# Fitting a nanobody to an NTF2 family protein

A glutamate sits in a loop of our target, a nuclear transport factor 2 (NTF2) family protein from Bacillaceae, placing a negative charge beside a hydrophobic patch of methionine and isoleucine. Our binder is a nanobody. All structures and binding effects here come from a computer model's assessment of the interface, not from measurement.

Target sequence: MSSNKTFFQQFNEAFAKGDINFIIEHVTEDIQWTMVGEPPIKGKVEFSKALETMANGETHELTISNIITDEHTVAVDGIFTMVSQSGDAKRYAFCDVYLLDTLENEKIKQMTSYVITLETNG

Starting nanobody: EVQLVESGGGLVRAGGSLRLSCAASLRTSSGGTFLMGWFRQDPGKEREFVAAIFAKIDLASYPDSVKGRFTISKDNARNAVYLQMNNLKPEDTAVYYCAVLFLDAGSGNAFDYWGQGTQVTVSS

Co-folded model of the target and the binder:
């Protein structure tokens, strides 16, 4: 089993550009996505529908700070920006923790997202 | 059962503004709302995504066609979602639908409940 910083850079960039097919190809059928603060999304069907809804043509500015790998667990943190609300940019700090399937395919089995709104004005 | 009621539609000149509201008359016993959103549809066409926001965290998504002009917001105390539409164009003319996704059964669709729609007409 291996984790790859290049892969997780690509995976997070796929979220930012809405490349849903790439994301779906790399998760398990029983994927669990927990955006902390929300109920968990369970299963590939619900995961795919949530992605399609949230990634419809939206452009994200993404800066990855760290990608930390330890066996089958990967953490990625950084900042992303979404343009909304009368043209004002909204900035978010994030940390995503991934658990990879320990069987032969190395697909993502769990994804836990911590997303915190950053104040744009002091 | 969930019932969604949209309001705030109407006739407006190009460049104008409207604010749509969606109030949920609902009793959810065990599940929670995951996504709230707005779609729009011309007769005979597929529904077009307009905006979505997570129920609890402040993260919203928009297509390029409305980005910078439309803003979705929510009022969790009232179980309501809003769409502020600015700089309206004739192309924004459509029936606008409110939609909600609940995460209770673990196998739901992208949006489980839909309102009846409210007409927005933008004249040149």
């Amino acid at each position: 089993m291996s984790s790859n910083k290049t892969f997780f850079q690509q995976f997070n960039e796929a979220f930012a550009k809405g490349d849903i097919n790439f994301i779906i190809e790399h998760v398990t059928e029983d994927i669990q996505w927990t955006m902390v603060g929300e109920p968990p999304i369970k299963g590939k069907v619900e995961f795919s529908k949530a992605l399609e809804t949230m990634a419809n043509g939206e452009t994200h500015e993404l800066t990855i700070s760290n990608i930390i790998t330890d066996e089958h667990t990967v953490a990625v943190d950084g900042i992303f920006t979404m343009v909304s609300q009368s043209g004002d940019a909204k900035r978010y700090a994030f940390c995503d923790v991934y658990l990879l399937d320990t069987l032969e395919n190395e697909k993502i089995k769990q994804m836990t997202s911590y997303v915190i709104t950053l104040e744009t004005n002091g | 059962e969930v019932q969604l009621v949209e309001s705030g539609g109407g006739l407006v000149r190009a460049g104008g503004s409207l604010r749509l509201s969606c109030a949920a008359s609902l009793r959810t016993s065990s599940g929670g709302t995951f996504l709230m959103g707005w779609f729009r549809q011309d007769p005979g066409k597929e529904r077009e995504f307009v905006a979505a926001i997570f129920a609890k965290i402040d993260l919203a998504s928009y297509p390029d066609s409305v980005k910078g002009r439309f803003t979705i917001s929510k009022d969790n105390a009232r179980n309501a979602v809003y769409l502020q539409m600015n700089n309206l164009k004739p192309e924004d003319t459509a029936v606008y639908y409110c939609a909600v996704l609940f995460l209770d059964a673990g196998s739901g669709n992208a949006f489980d409940y839909w309102g009846q729609g409210t007409q927005v007409t933008v004249s040149s």

Numbering runs sequentially along each chain, with no antibody scheme, making that glutamate E38. Initially, the nanobody's CDR2 loop reaches from target E38 and M35 across to K90 and Y92, while CDR1 and CDR3 meet target I41 and the helix carrying K49, T53 and M54. Each round modifies the best design so far, called the baseline.

## Round 1: K56T and L59V

What happens when K56T and L59V shorten two CDR2 side chains?

Prediction: The variant ranks worse, so the baseline stays.

Binder K56 lies against target E38 and makes a backbone hydrogen bond to it, while binder L59 rests on target F80 and Y92. Valine may fall short of those rings, but the variant has no reliable pose, and either change could be responsible.

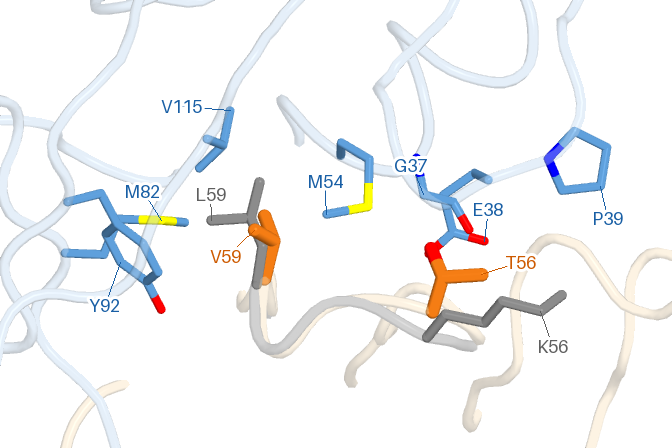
L59V and K56T overlaid on the earlier pose near target E38 and Y92, with old side chains gray, new ones orange and target residues blue. Here and below, any dashes link polar atoms that lie close in one sampled model; only those that persist from model to model count as bonds in the text.

## Round 2: A60S and S107G

How do A60S in CDR2 and S107G in CDR3 affect binding?

Prediction: The design is predicted to bind better, and both changes enter the baseline.

Binder position 60 still grazes target M54 and Y92, now brushing K90 instead of M82. Position 107 only skims target E46 before and after. Such faint contacts do not explain the gain.

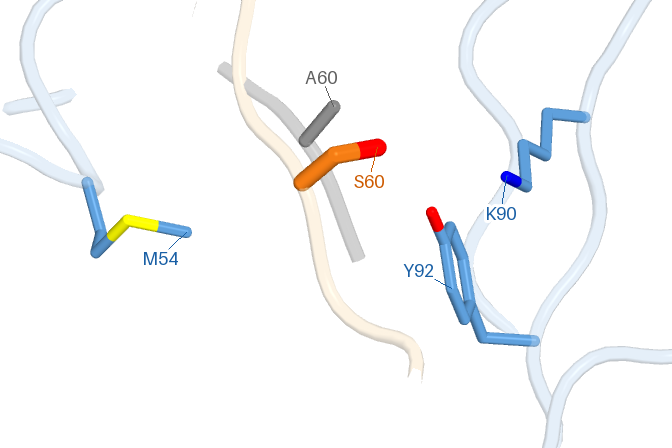
A60S beside target M54, K90 and Y92.

## Round 3: D58N and G108W

What if D58N removes a charge while G108W adds a large ring?

Prediction: Predicted affinity falls sharply, and neither change is kept.

Binder D58 forms a salt bridge with target K90 and hydrogen bonds with T117. Binder G108 makes a backbone hydrogen bond to target K49. Asparagine cannot preserve the salt bridge, and tryptophan may crowd CDR3, though no dependable structure emerges to test either idea.

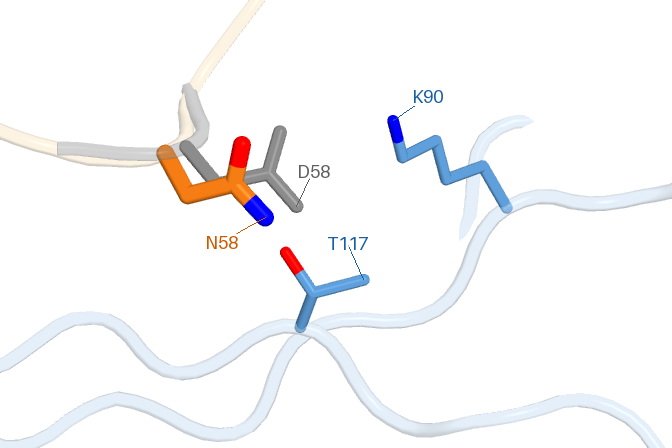
D58N overlaid on the earlier pose, with target K90 and T117.

## Round 4: I57T and S61N

How does CDR2 respond to I57T with S61N?

Prediction: The pair ranks far worse and is dropped.

Binder I57 nestles against target M35, G37 and E38, with a backbone hydrogen bond to E38. Binder S61 hydrogen-bonds to the backbone of target M54. Threonine offers less hydrophobic surface, and asparagine may not fit where serine does, but the new contacts are uncertain.

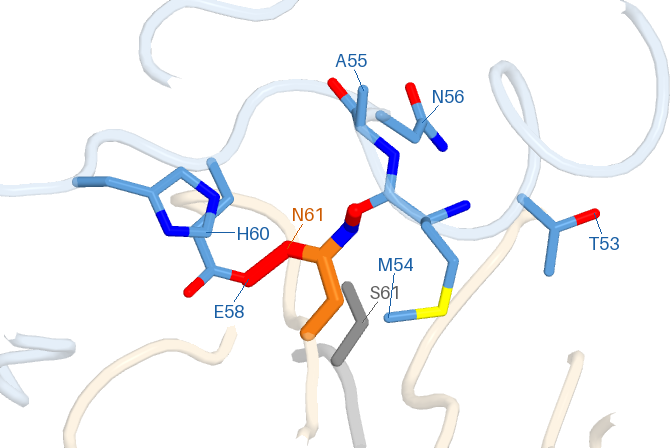
S61N near target T53, M54 and N56.

## Round 5: L35I and F111P

What comes of L35I in CDR1 and F111P in CDR3?

Prediction: Predicted affinity is about the same, leaving the baseline in place.

Isoleucine covers target T53 and M54, as leucine does. Binder F111 only brushes target T53 in this baseline, and proline brushes K49 instead, so there may be little to lose. New backbone hydrogen bonds from CDR3 to target E46 and K49 bring no net advantage.

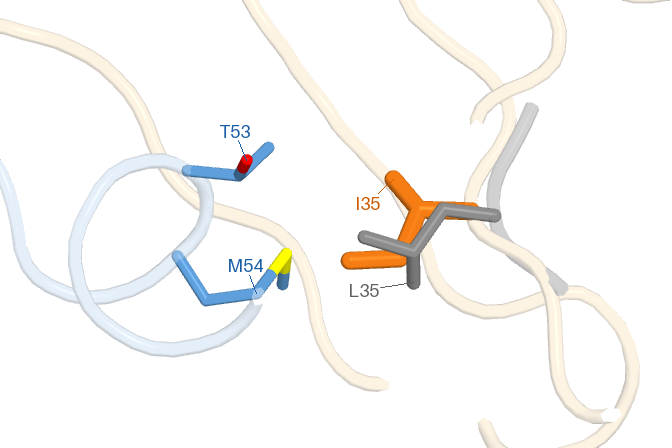
L35I beside target T53 and M54.

## Round 6: F54M and G106Y

What if F54M takes a ring from CDR2 and G106Y adds one to CDR3?

Prediction: This is predicted to destabilize the complex greatly, and the baseline holds.

Binder F54 sits among target M35, E38 and M54, and methionines are good partners for an aromatic ring. Binder G106 hardly reaches target E46. With no trustworthy pose for the variant, lost ring packing and a crowded CDR3 are both plausible causes.

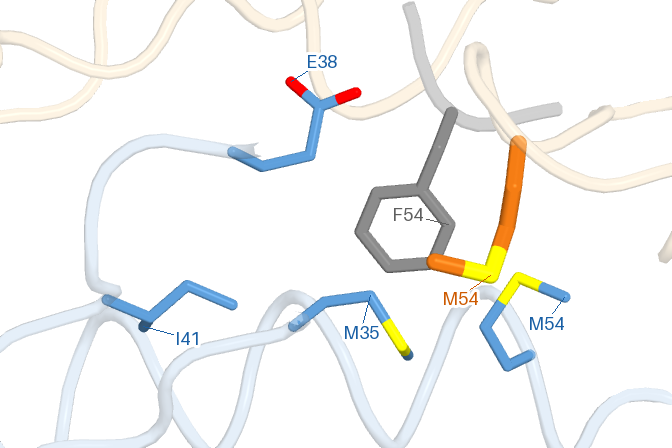
Binder F54M among target M35, E38, I41 and M54.

## Round 7: I57Q and L101I

Where do I57Q and L101I take the design?

Prediction: It is predicted to bind far worse, so both are discarded.

Glutamine puts a polar amide where binder I57 meets target M35, while L101I reshapes a side chain resting on target K49. The new geometry is unresolved. Both polar replacements of I57 accompany large losses, suggesting a hydrophobic preference, though neither is tested alone.

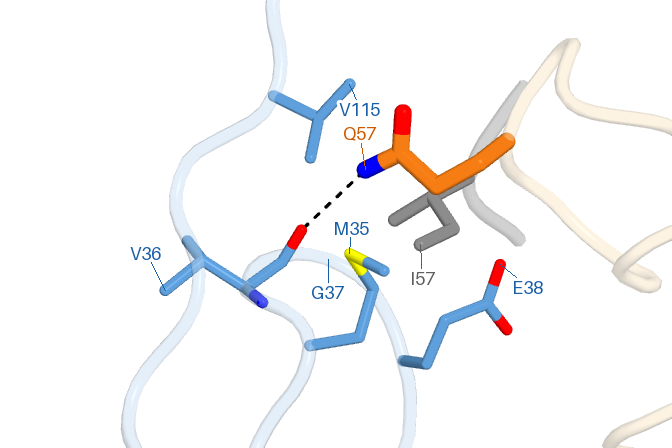
I57Q near target M35, G37, E38 and V115.

## Round 8: A55Y

What does A55Y do on its own?

Prediction: It ranks far worse, and alanine stays.

Binder A55 makes only glancing contact with target E38, but lies between two residues that press against it. Tyrosine probably needs more room than this stretch of CDR2 allows, although the model cannot place the variant with confidence.

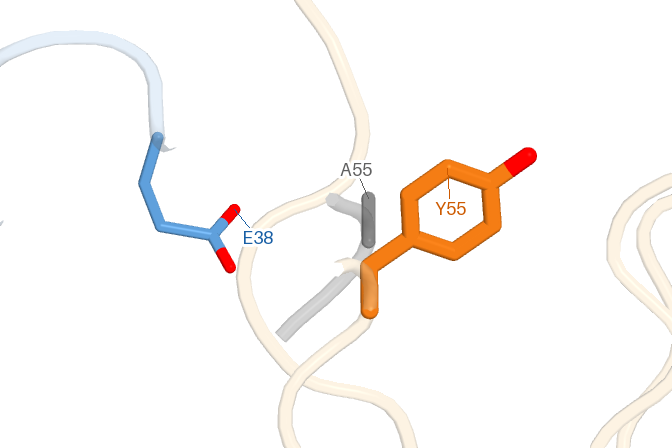
A55Y beside target E38.

## Round 9: K56L and L103V

How do K56L and L103V fare together?

Prediction: They rank roughly level with the baseline and are not adopted.

Leucine lies against target G37 and E38 without lysine's backbone hydrogen bond. Valine loses binder L103's contacts with target I41, K49 and A50. The pose shifts, and a new salt bridge between binder D112 and target K49 may help offset these losses.

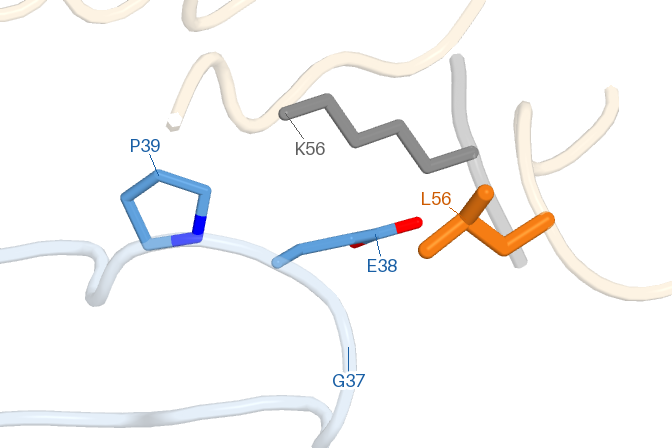
K56L beside target G37, E38 and P39.

## Round 10: K56S and D104R

What follows from K56S plus the charge reversal D104R?

Prediction: Predicted affinity falls steeply, so the baseline is unchanged.

Serine offers target E38 less packing surface than lysine. Binder D104 sits at the fringe of target E46, where arginine might seem attractive. The variant yields no credible pose, however, so the cause stays open.

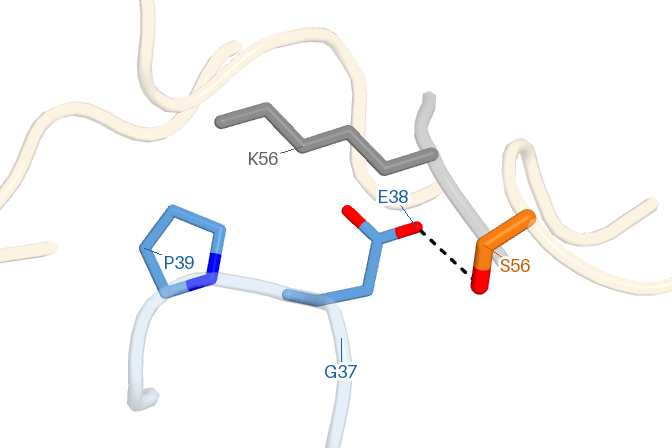
K56S beside target G37, E38 and P39.

## Round 11: A110L

What happens when A110L enlarges a CDR3 side chain?

Prediction: The change is predicted to stabilize the complex and joins the baseline.

Alanine has no consistent target contact, whereas leucine reaches target I41, a natural hydrophobic partner. The pose shifts too: binder T33 loses contacts while F34 settles against target W33, E38 and I41. This lone change earns the credit, probably through both direct packing and the rearrangement.

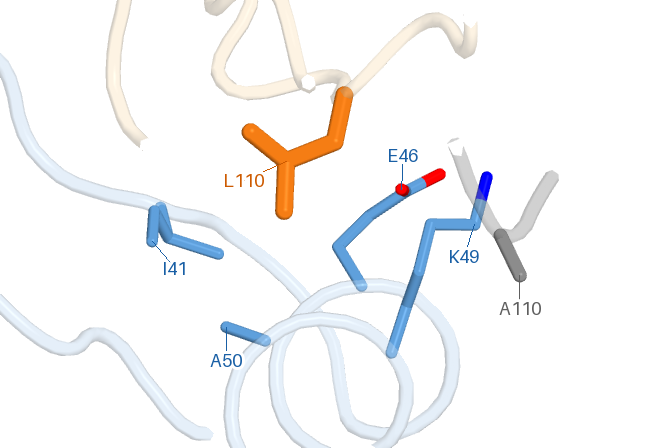
A110L near target I41, E46, K49 and A50, with the old binder overlaid on the new pose.

## Round 12: K56N and G108D

How does this baseline take K56N and G108D?

Prediction: The variant ranks far worse and is set aside.

Where lysine simply leans on target E38, binder N56 adds hydrogen bonds to E38 and the backbone of G37. Binder D108 grazes target K42, while glycine has no lasting contact. These contacts look favorable and do not account for the loss.

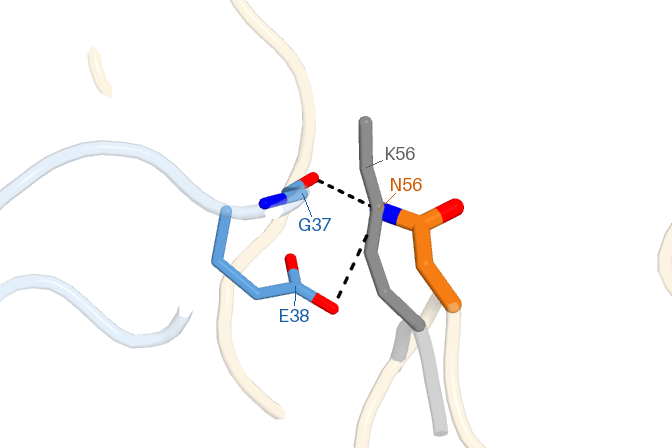
K56N beside target G37 and E38.

## Round 13: G32E and L35W

What if G32E and L35W add bulk to CDR1?

Prediction: Predicted affinity rises, making this the baseline.

Binder E32 reaches target P39, where glycine has no steady partner. Binder W35 retains leucine's contacts with target T53 and M54, perhaps covering them more fully. The pose shifts, bringing binder Y62 against target S84 and removing binder S61's hydrogen bond to target M54. Either change could drive the gain.

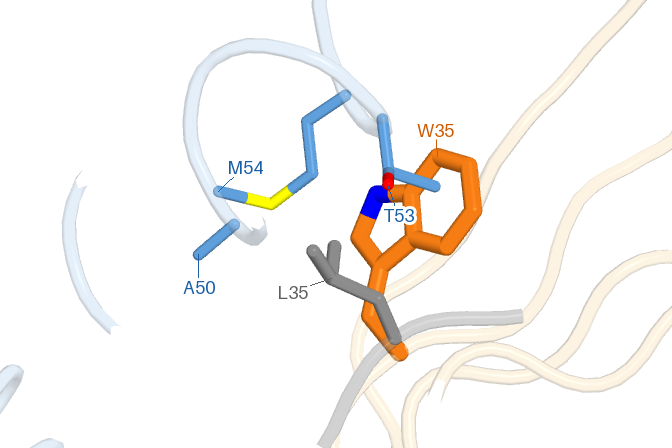
L35W beside target A50, T53 and M54.

## Round 14: K56N and G108D

What do K56N and G108D do with the altered CDR1?

Prediction: Now the design is predicted to bind better, and both are carried forward.

Binder N56 keeps lysine's packing and backbone hydrogen bond with target E38, adding a side-chain hydrogen bond. Binder A55 gains a backbone bond to E38 too. Position 108 still only skims target K42 and E46. The reversal from round 12 shows that the pair's effect depends on the CDR1 changes, possibly through the shifted pose.

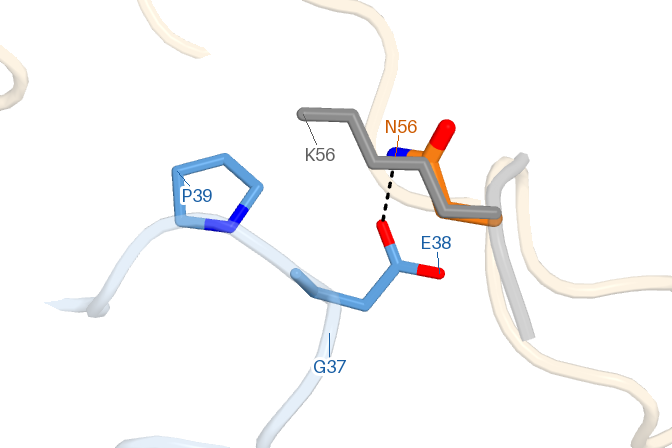
K56N beside target G37, E38 and P39.

## Round 15: W35Y and G107N

What is the effect of W35Y with G107N?

Prediction: The pair ranks worse, and the baseline stands.

Tyrosine keeps tryptophan's contact with target M54 but loses T53, and binder N107 gives up glycine's faint contacts with target P40 and K42. Binder L110 also leaves target I41. Reduced packing may outweigh a new salt bridge between binder D108 and target K42.

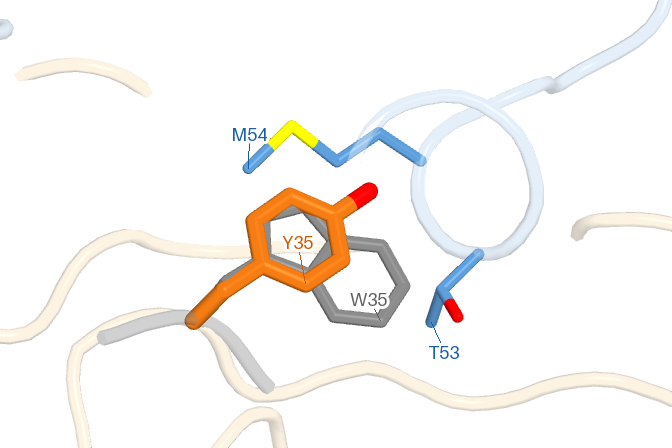
W35Y beside target T53 and M54.

## What this target wants

The best design comes from round 14 and carries G32E, L35W, K56N, A60S, S107G, G108D and A110L. It ranks far better than the start, with moderate confidence in its predicted interface.

Final nanobody: EVQLVESGGGLVRAGGSLRLSCAASLRTSSGETFWMGWFRQDPGKEREFVAAIFANIDLSSYPDSVKGRFTISKDNARNAVYLQMNNLKPEDTAVYYCAVLFLDAGGDNLFDYWGQGTQVTVSS

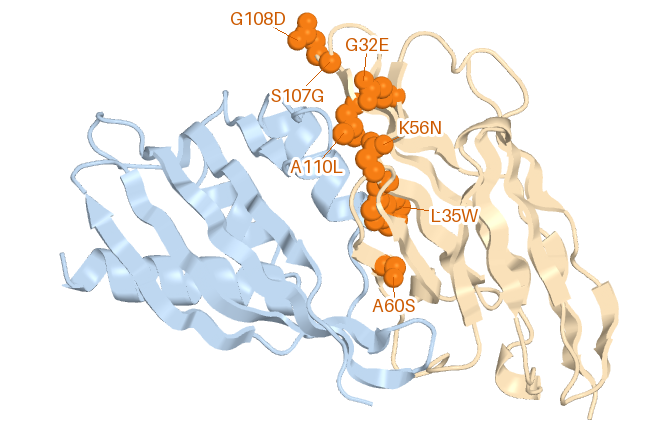
The final complex, with the target pale blue, the binder pale orange and side chains that differ from the start as orange spheres.

The predictions favor a broad hydrophobic face: aromatic binder F34, W35 and F54 around target M54, binder I57 and L59 against target M35, and binder L110 reaching target I41. Of these, only L110 is tested in isolation.

Around that face, they favor polar partners. The CDR2 backbone and, given the altered CDR1, binder N56's amide hydrogen-bond to target E38, while acidic binder D58 pairs with target K90.

On the binder, the predictions disfavor a bulky tyrosine at 55. Paired changes also caution against polar residues at 57, losing the ring at 54 or neutralizing 58. Extra hydrogen bonds alone do not ensure better predicted binding, so a change is worth reassessing whenever the pose moves.